The starting design is a 64-residue minibinder that lays two helices against a bacterial AsnC family transcriptional regulator.

Target sequence: MTIKKIMFNISTKSDYGFIVMLELARRYQDGLVSLSDIAKRRKLSSGYLVQILQPLLKAKLVISKEGKGGGYKLARRPKEISVLEIIEALEGKMDLVKCLKRGKECCAGFAACDAKNIWGIIASDVKNMLGKKMLAGLLKKIKN

Starting binder: SNIDEEDRMFEREAYRQIRILKKFLRRLKRLHKKSHSGEEREELMMEMMMMINTMKLLRKIFIP

Here is the predicted structure of the unmutated complex.
Amino acid sequence: MTIKKIMFNISTKSDYGFIVMLELARRYQDGLVSLSDIAKRRKLSSGYLVQILQPLLKAKLVISKEGKGGGYKLARRPKEISVLEIIEALEGKMDLVKCLKRGKECCAGFAACDAKNIWGIIASDVKNMLGKKMLAGLLKKIKN
Amino acid sequence: SNIDEEDRMFEREAYRQIRILKKFLRRLKRLHKKSHSGEEREELMMEMMMMINTMKLLRKIFIP
């Protein structure tokens, strides 16, 4: 329980979440993509895919249509969806601010840190970088 | 092109952040070895894991 709380968790679930987002981005112009197509292409069970899609739907990064001809698509263009949004949907908000909330401007959430706010500075810079990197920019990493 | 420059800038910045995180991680490992408090040891472990996972993320997103 404590361990789950402490991680910027780059879990297997997050890996598949990015894969799903990239699949939908690659096919953005093709309309809705069926759950079965994604499951078959990525060799995942439909049940697991539903679990991956739930937080993406909740964050309104993906929209779904039920019924015949239904499926999934991105809610916005791939160039309008940041990597940060995807990570936060899958893993929760990157928590930078525990140290700052206590009034001391050091790495207080890091019991051994004597340098002021170093983790806060690093996490803010990383968050900013992730917010500037768009999903469309990751398509070049997929050779398809 | 501007896209290649932006990608190189992100990669360079990611390596810089990774270097900083590695230095901080080494410091936390030393303090963890010296710590006698169970609560302090758990907090240090959480901080170390946060840094390890942040470095993994930076590599995954910004480094080819």
């Amino acid at each position: 329980m404590t361990i789950k709380k402490i991680m910027f968790n780059i879990s297997t679930k997050s890996d598949y979440g990015f894969i799903v987002m990239l699949e939908l981005a690659r096919r953005y112009q093709d309309g809705l993509v069926s759950l079965s197509d994604i499951a078959k292409r990525r060799k995942l069970s439909s049940g697991y895919l539903v679990q991956i899609l739930q937080p993406l739907l909740k964050a309104k990064l993906v929209i779904s249509k039920e019924g015949k001809g239904g499926g999934y698509k991105l809610a916005r263009r791939p160039k309008e969806i940041s990597v940060l949004e995807i990570i936060e949907a899958l893993e929760g908000k990157m928590d930078l601010v525990k140290c700052l909330k206590r009034g001391k401007e050091c790495c207080a959430g890091f019991a051994a840190c004597d340098a002021k706010n170093i983790w806060g500075i690093i996490a803010s810079d990383v968050k900013n970088m992730l917010g500037k990197k768009m999903l469309a920019g990751l398509l070049k990493k997929i050779k398809n | 092109s501007n896209i290649d420059e932006e990608d190189r800038m992100f990669e360079r910045e990611a390596y810089r952040q990774i270097r900083i995180l590695k230095k901080f991680l080494r410091r936390l490992k030393r303090l963890h070895k010296k710590s006698h408090s169970g609560e302090e040891r758990e907090e240090l472990m959480m901080e170390m894991m946060m840094m390890i996972n942040t470095m993994k993320l930076l590599r995954k997103i910004f480094i080819p």

The binder's first helix runs along target I118, I122 and M129, flanked by salt bridges. Its second helix covers target W119 and V126 and reaches a hydrophobic patch around target F18, V83 and L130. All structures and binding effects here are computed, not measured. Each variant makes one swap in the parent sequence, meaning the best design so far.

## R27→V

When it comes to R27→V, predicted binding gets much worse. R27, on the first helix, forms a salt bridge with target D114. Valine has neither the charge nor the reach to replace it, which may be why the variant has no reliable placement on the target.

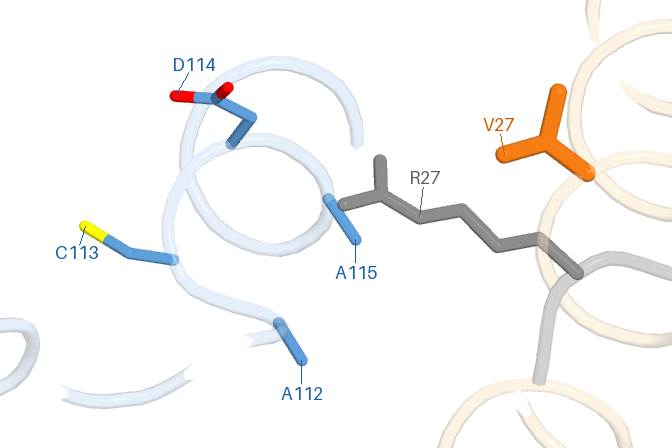
R27→V, with the old side chain in gray, the new one in orange, and target A112, C113, D114 and A115 in blue. The close-ups each come from a single predicted structure, whose polar contacts are dashed; the discussion ignores those that don't recur across predictions.

## E13→D

The E13→D variant preserves predicted binding. On the first helix, E13 rests against target M129, close to the like charge of target D125. The shorter aspartate keeps the packing and avoids that charge, while binder F10 shifts from target M129 to K133. With no net gain, E13 stays.

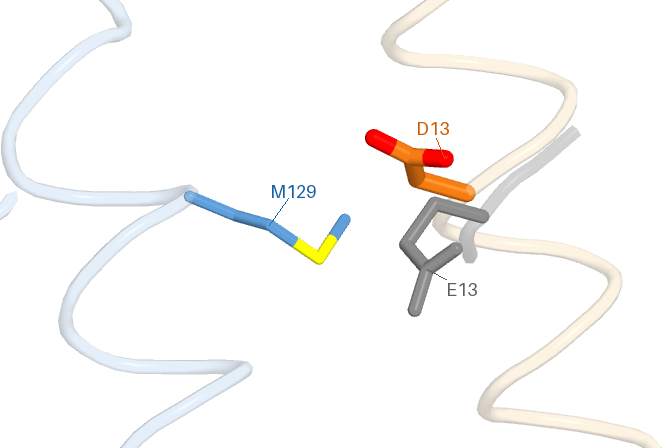
E13→D beside target M129.

## R27→L

Swapping in R27→L is expected to leave a far weaker binder, and no convincing bound arrangement emerges. Leucine suits a helix better than valine does, so the shared problem is probably the missing positive charge opposite target D114.

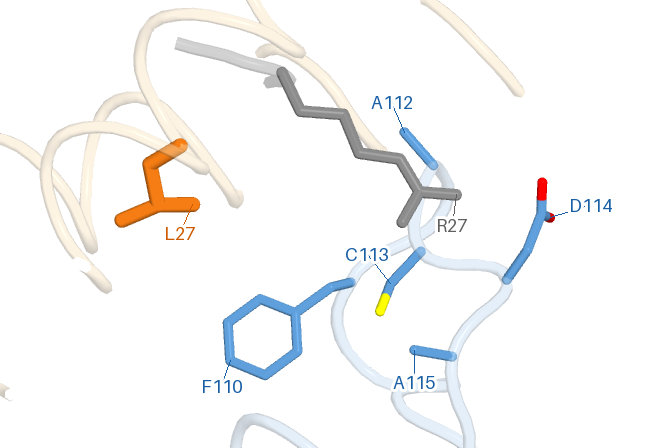
R27→L, overlaid on the parent's pose, near target F110, D114 and A115.

## D7→L

With D7→L, modelled binding drops sharply. D7, early in the first helix, makes a salt bridge with target K133. Leucine offers that lysine's charged tip no partner, a plausible reason why the binder's position becomes uncertain.

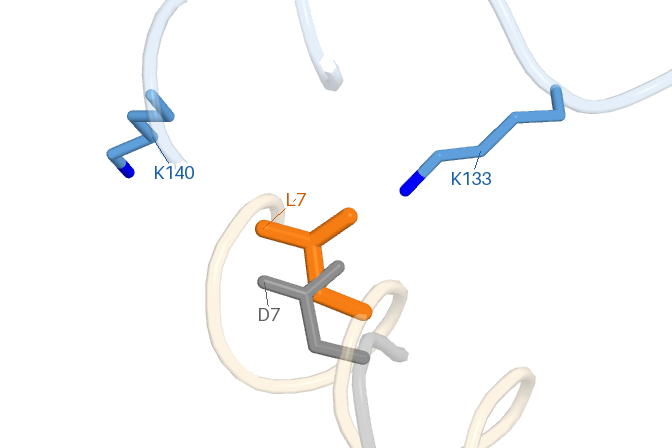
D7→L with target K133 and K140.

## M46→V

The M46→V variant binds about as well in the prediction. M46, on the second helix, only grazes target I6, and valine makes no lasting contact. There seems to be little at stake here, and the parent sequence keeps methionine.

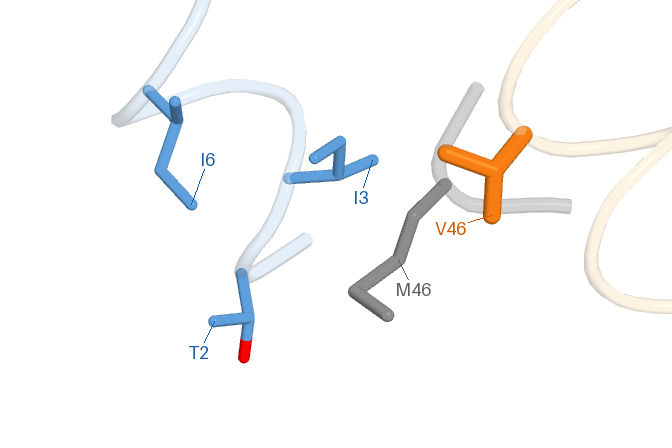
M46→V near target T2, I3 and I6.

## D7→A

Introducing D7→A makes for a much weaker predicted binder, without a dependable docking position. Alanine is small, so leucine's bulk alone is unlikely to explain the earlier result. Both swaps remove the polar partner of target K133.

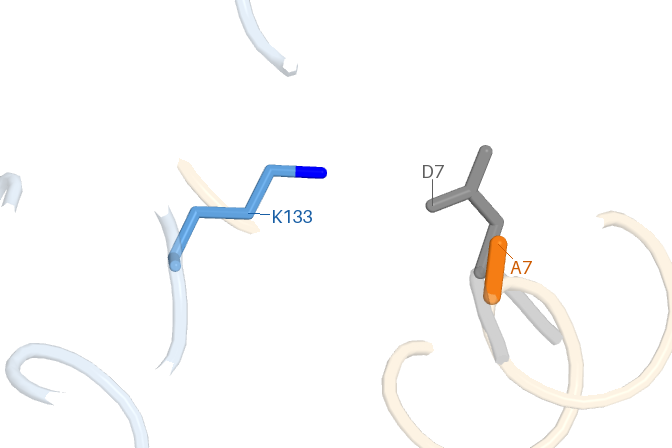
D7→A, placed on the parent's pose, beside target K133.

## I61→W

For I61→W, computed binding gets far worse. At the end of the second helix, I61 nestles against target F18, V83 and L130 and makes a backbone hydrogen bond to target K141. Tryptophan keeps those hydrophobic neighbors and adds target L138, but the hydrogen bond disappears. The large ring may push the helix end out of position despite touching more of the target.

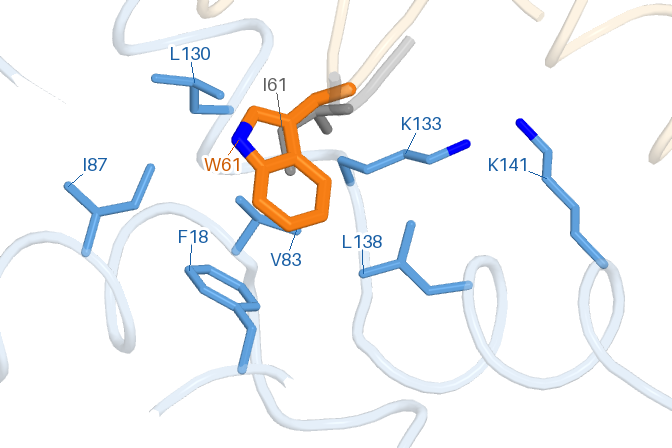
I61→W among target F18, V83, L130, L138 and K141.

## I20→V

The I20→V variant leaves predicted binding essentially intact. Both side chains reach from the first helix to target I122, so isoleucine's extra carbon appears dispensable. The swap is not carried forward.

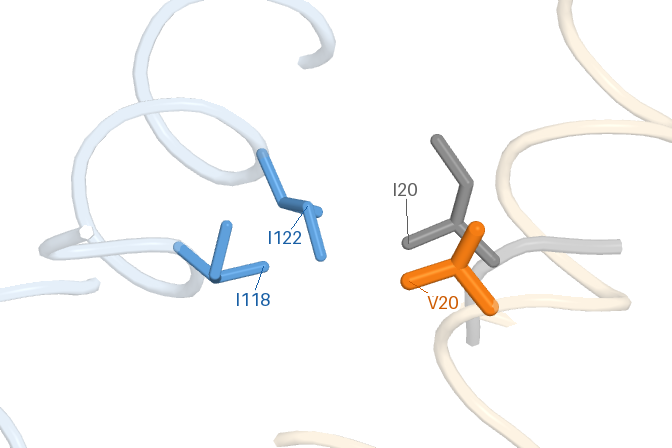
I20→V next to target I118 and I122.

## E40→D

Swapping in E40→D yields a far weaker binder in the model, with no trustworthy bound position. E40, on the second helix, has no stable target contact in the parent sequence, so contacts do not explain this. Aspartate's poorer fit in helices is one possibility.

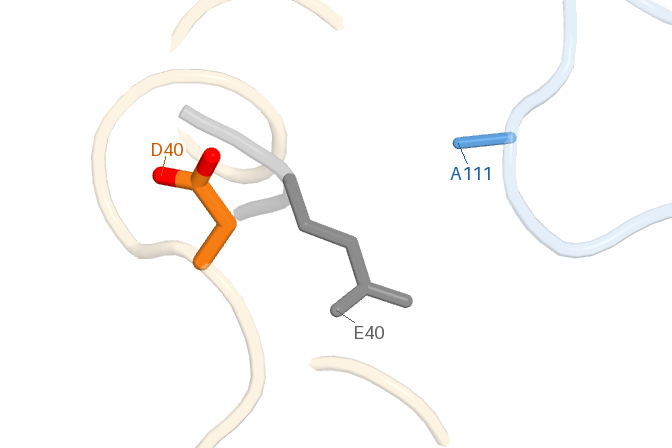
E40→D, superimposed on the parent's pose, near target A111.

## N53→D

As for N53→D, predicted binding stays about where it was. N53, on the second helix, hydrogen-bonds to the backbone of target F8, which aspartate merely brushes. A new contact between binder F24 and target A115 may compensate, or the bond may be worth little. N53 remains.

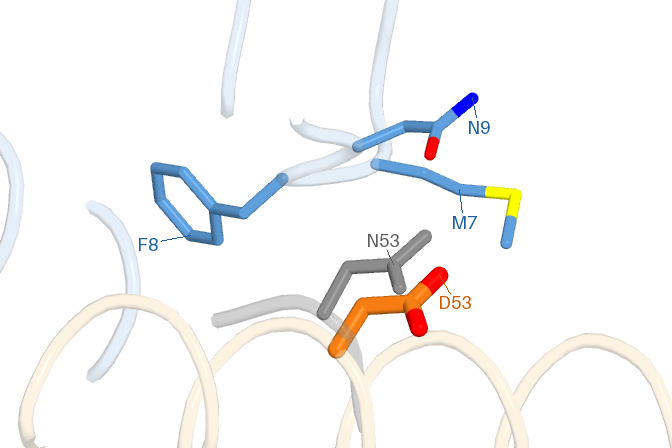
N53→D alongside target M7, F8 and N9.

## E47→L

The E47→L variant shows enhanced predicted binding. E47, midway along the second helix, lies against target F110, whereas leucine settles against target A115, K116 and W119. Binder F24 also picks up target A115 and W119, suggesting that a nonpolar side chain lets both helices close around this patch.

Elsewhere, binder Q17 loses its hydrogen bond to target D125, and binder E13 no longer sits near that residue's like charge. L47 joins the parent sequence.

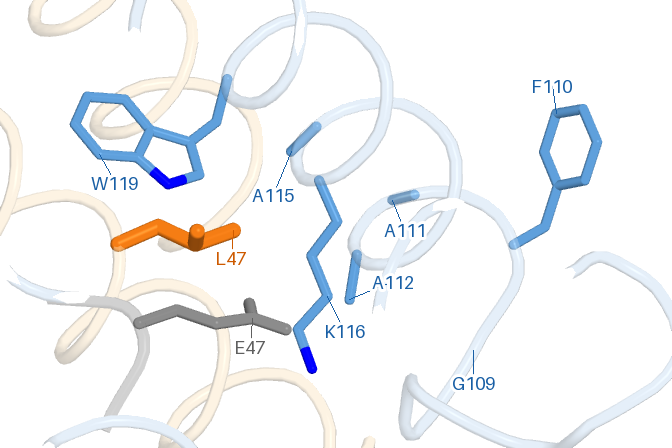
E47→L with target F110, A115, K116 and W119.

## E13→L

Adding E13→L is predicted to weaken the binder greatly, leaving its placement unresolved. E13 leans on target M129, seemingly a good neighbor for leucine, so that contact offers no explanation. Since aspartate was tolerated earlier, this position may need an acidic, or at least polar, side chain.

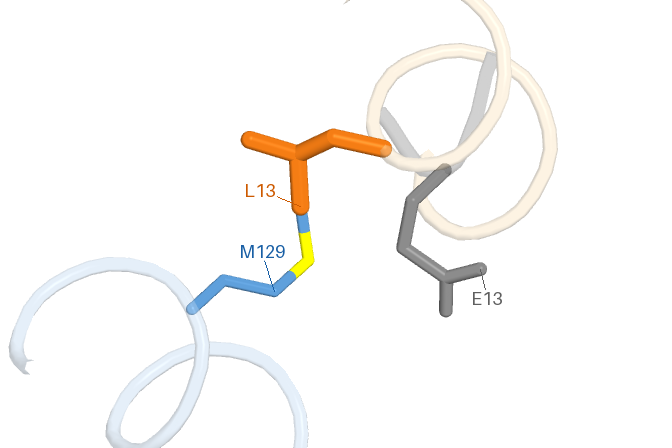
E13→L, laid onto the parent's pose, beside target M129.

## M51→A

When it comes to M51→A, modelled binding gets better. M51, on the second helix, presses against target W119, which alanine hardly reaches, and binder T54 loses contact with that ring too. On the first helix, however, R27 gains packing against target I118, and binder L31 against target A111. Removing bulk may let that helix sit closer. A51 is carried forward with L47.

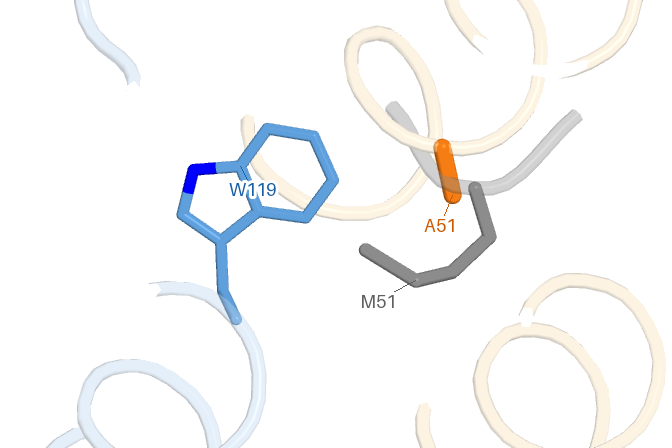
M51→A facing target W119.

## M50→L

In the M50→L variant, computed binding is roughly preserved. Methionine and leucine both meet target W119 from the second helix, and their similar size and hydrophobicity probably make them interchangeable here. The parent sequence retains M50.

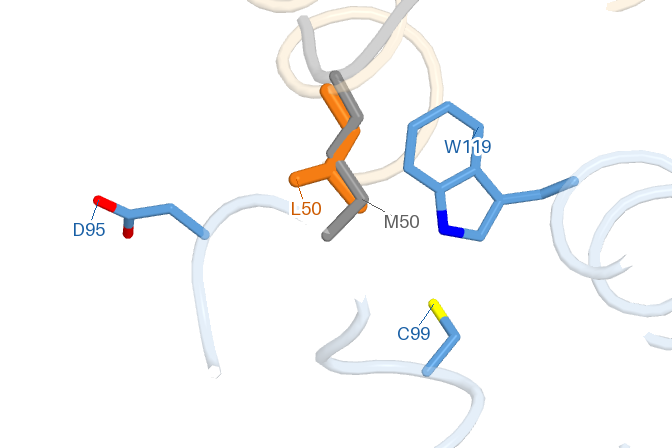
M50→L near target D95, C99 and W119.

## D7→N

Swapping in D7→N gives a stronger predicted binder. The salt bridge to target K133 becomes a hydrogen bond, and asparagine adds another to the backbone of target G137. Its amide can both donate and accept hydrogen bonds, whereas charged aspartate only accepts them. Together with the leucine and alanine results, this suggests that the site needs polar bonding more than negative charge. N7 enters the parent sequence.

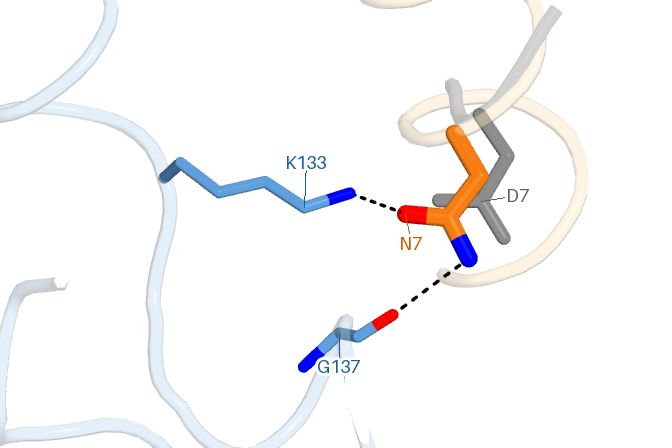
D7→N with target K133 and G137.

## F62→R

With F62→R, predicted binding gets much worse. F62, at the end of the second helix, sits against target M129, L130 and K133, while arginine finds no lasting partner. Binder K60 also loses its backbone hydrogen bond to target K141. A positive charge probably suits this greasy, lysine-edged patch poorly, and new packing along the first helix does not make up the loss.

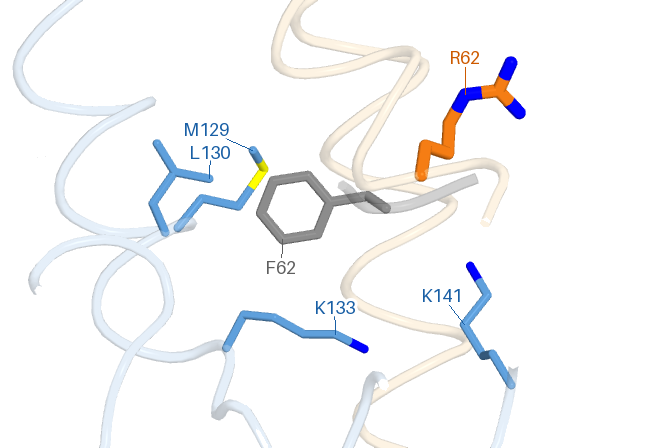
F62→R among target M129, L130, K133 and K141.

## What the target wants

The best design combines D7→N + E47→L + M51→A. It is predicted to bind far better than the start, with a confidently modelled interface.

Its sequence: SNIDEENRMFEREAYRQIRILKKFLRRLKRLHKKSHSGEEREELMMLMMMAINTMKLLRKIFIP

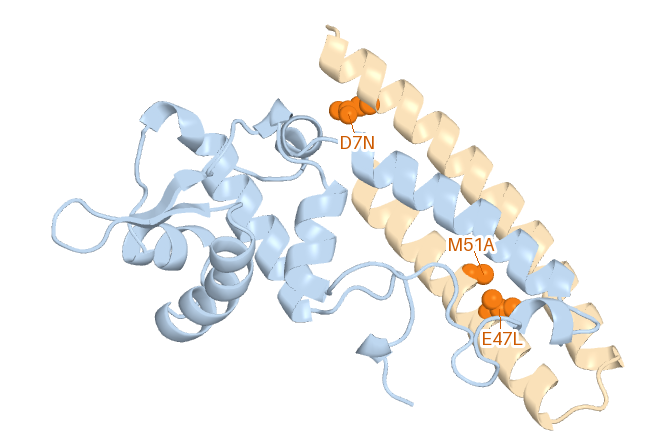
The whole complex, with the target in pale blue, the binder in pale orange, and the side chains from D7→N + E47→L + M51→A as orange spheres.

The predictions favor a hydrophobic center with carefully sized side chains. Around target A115 and W119, that means binder F24 and L47, methionine or leucine at 50, and a small alanine at 51. Farther along, binder L57, L58, I61 and F62 cover the nonpolar surface that includes target F18, I87, V126 and L130.

Around that center, they favor specific polar partners: binder R27 for target D114, and a hydrogen-bonding residue at binder position 7, preferably asparagine, for target K133 and G137. Binder position 13 does well with either acid, while 40 is best left as glutamate. Positions 20, 46 and 53 tolerate the modest swaps tried.

In the binder, the predictions argue against nonpolar replacements at 7, 13 or 27, aspartate at 40, a ring as large as tryptophan at 61, and trading the aromatic ring at 62 for a positive charge.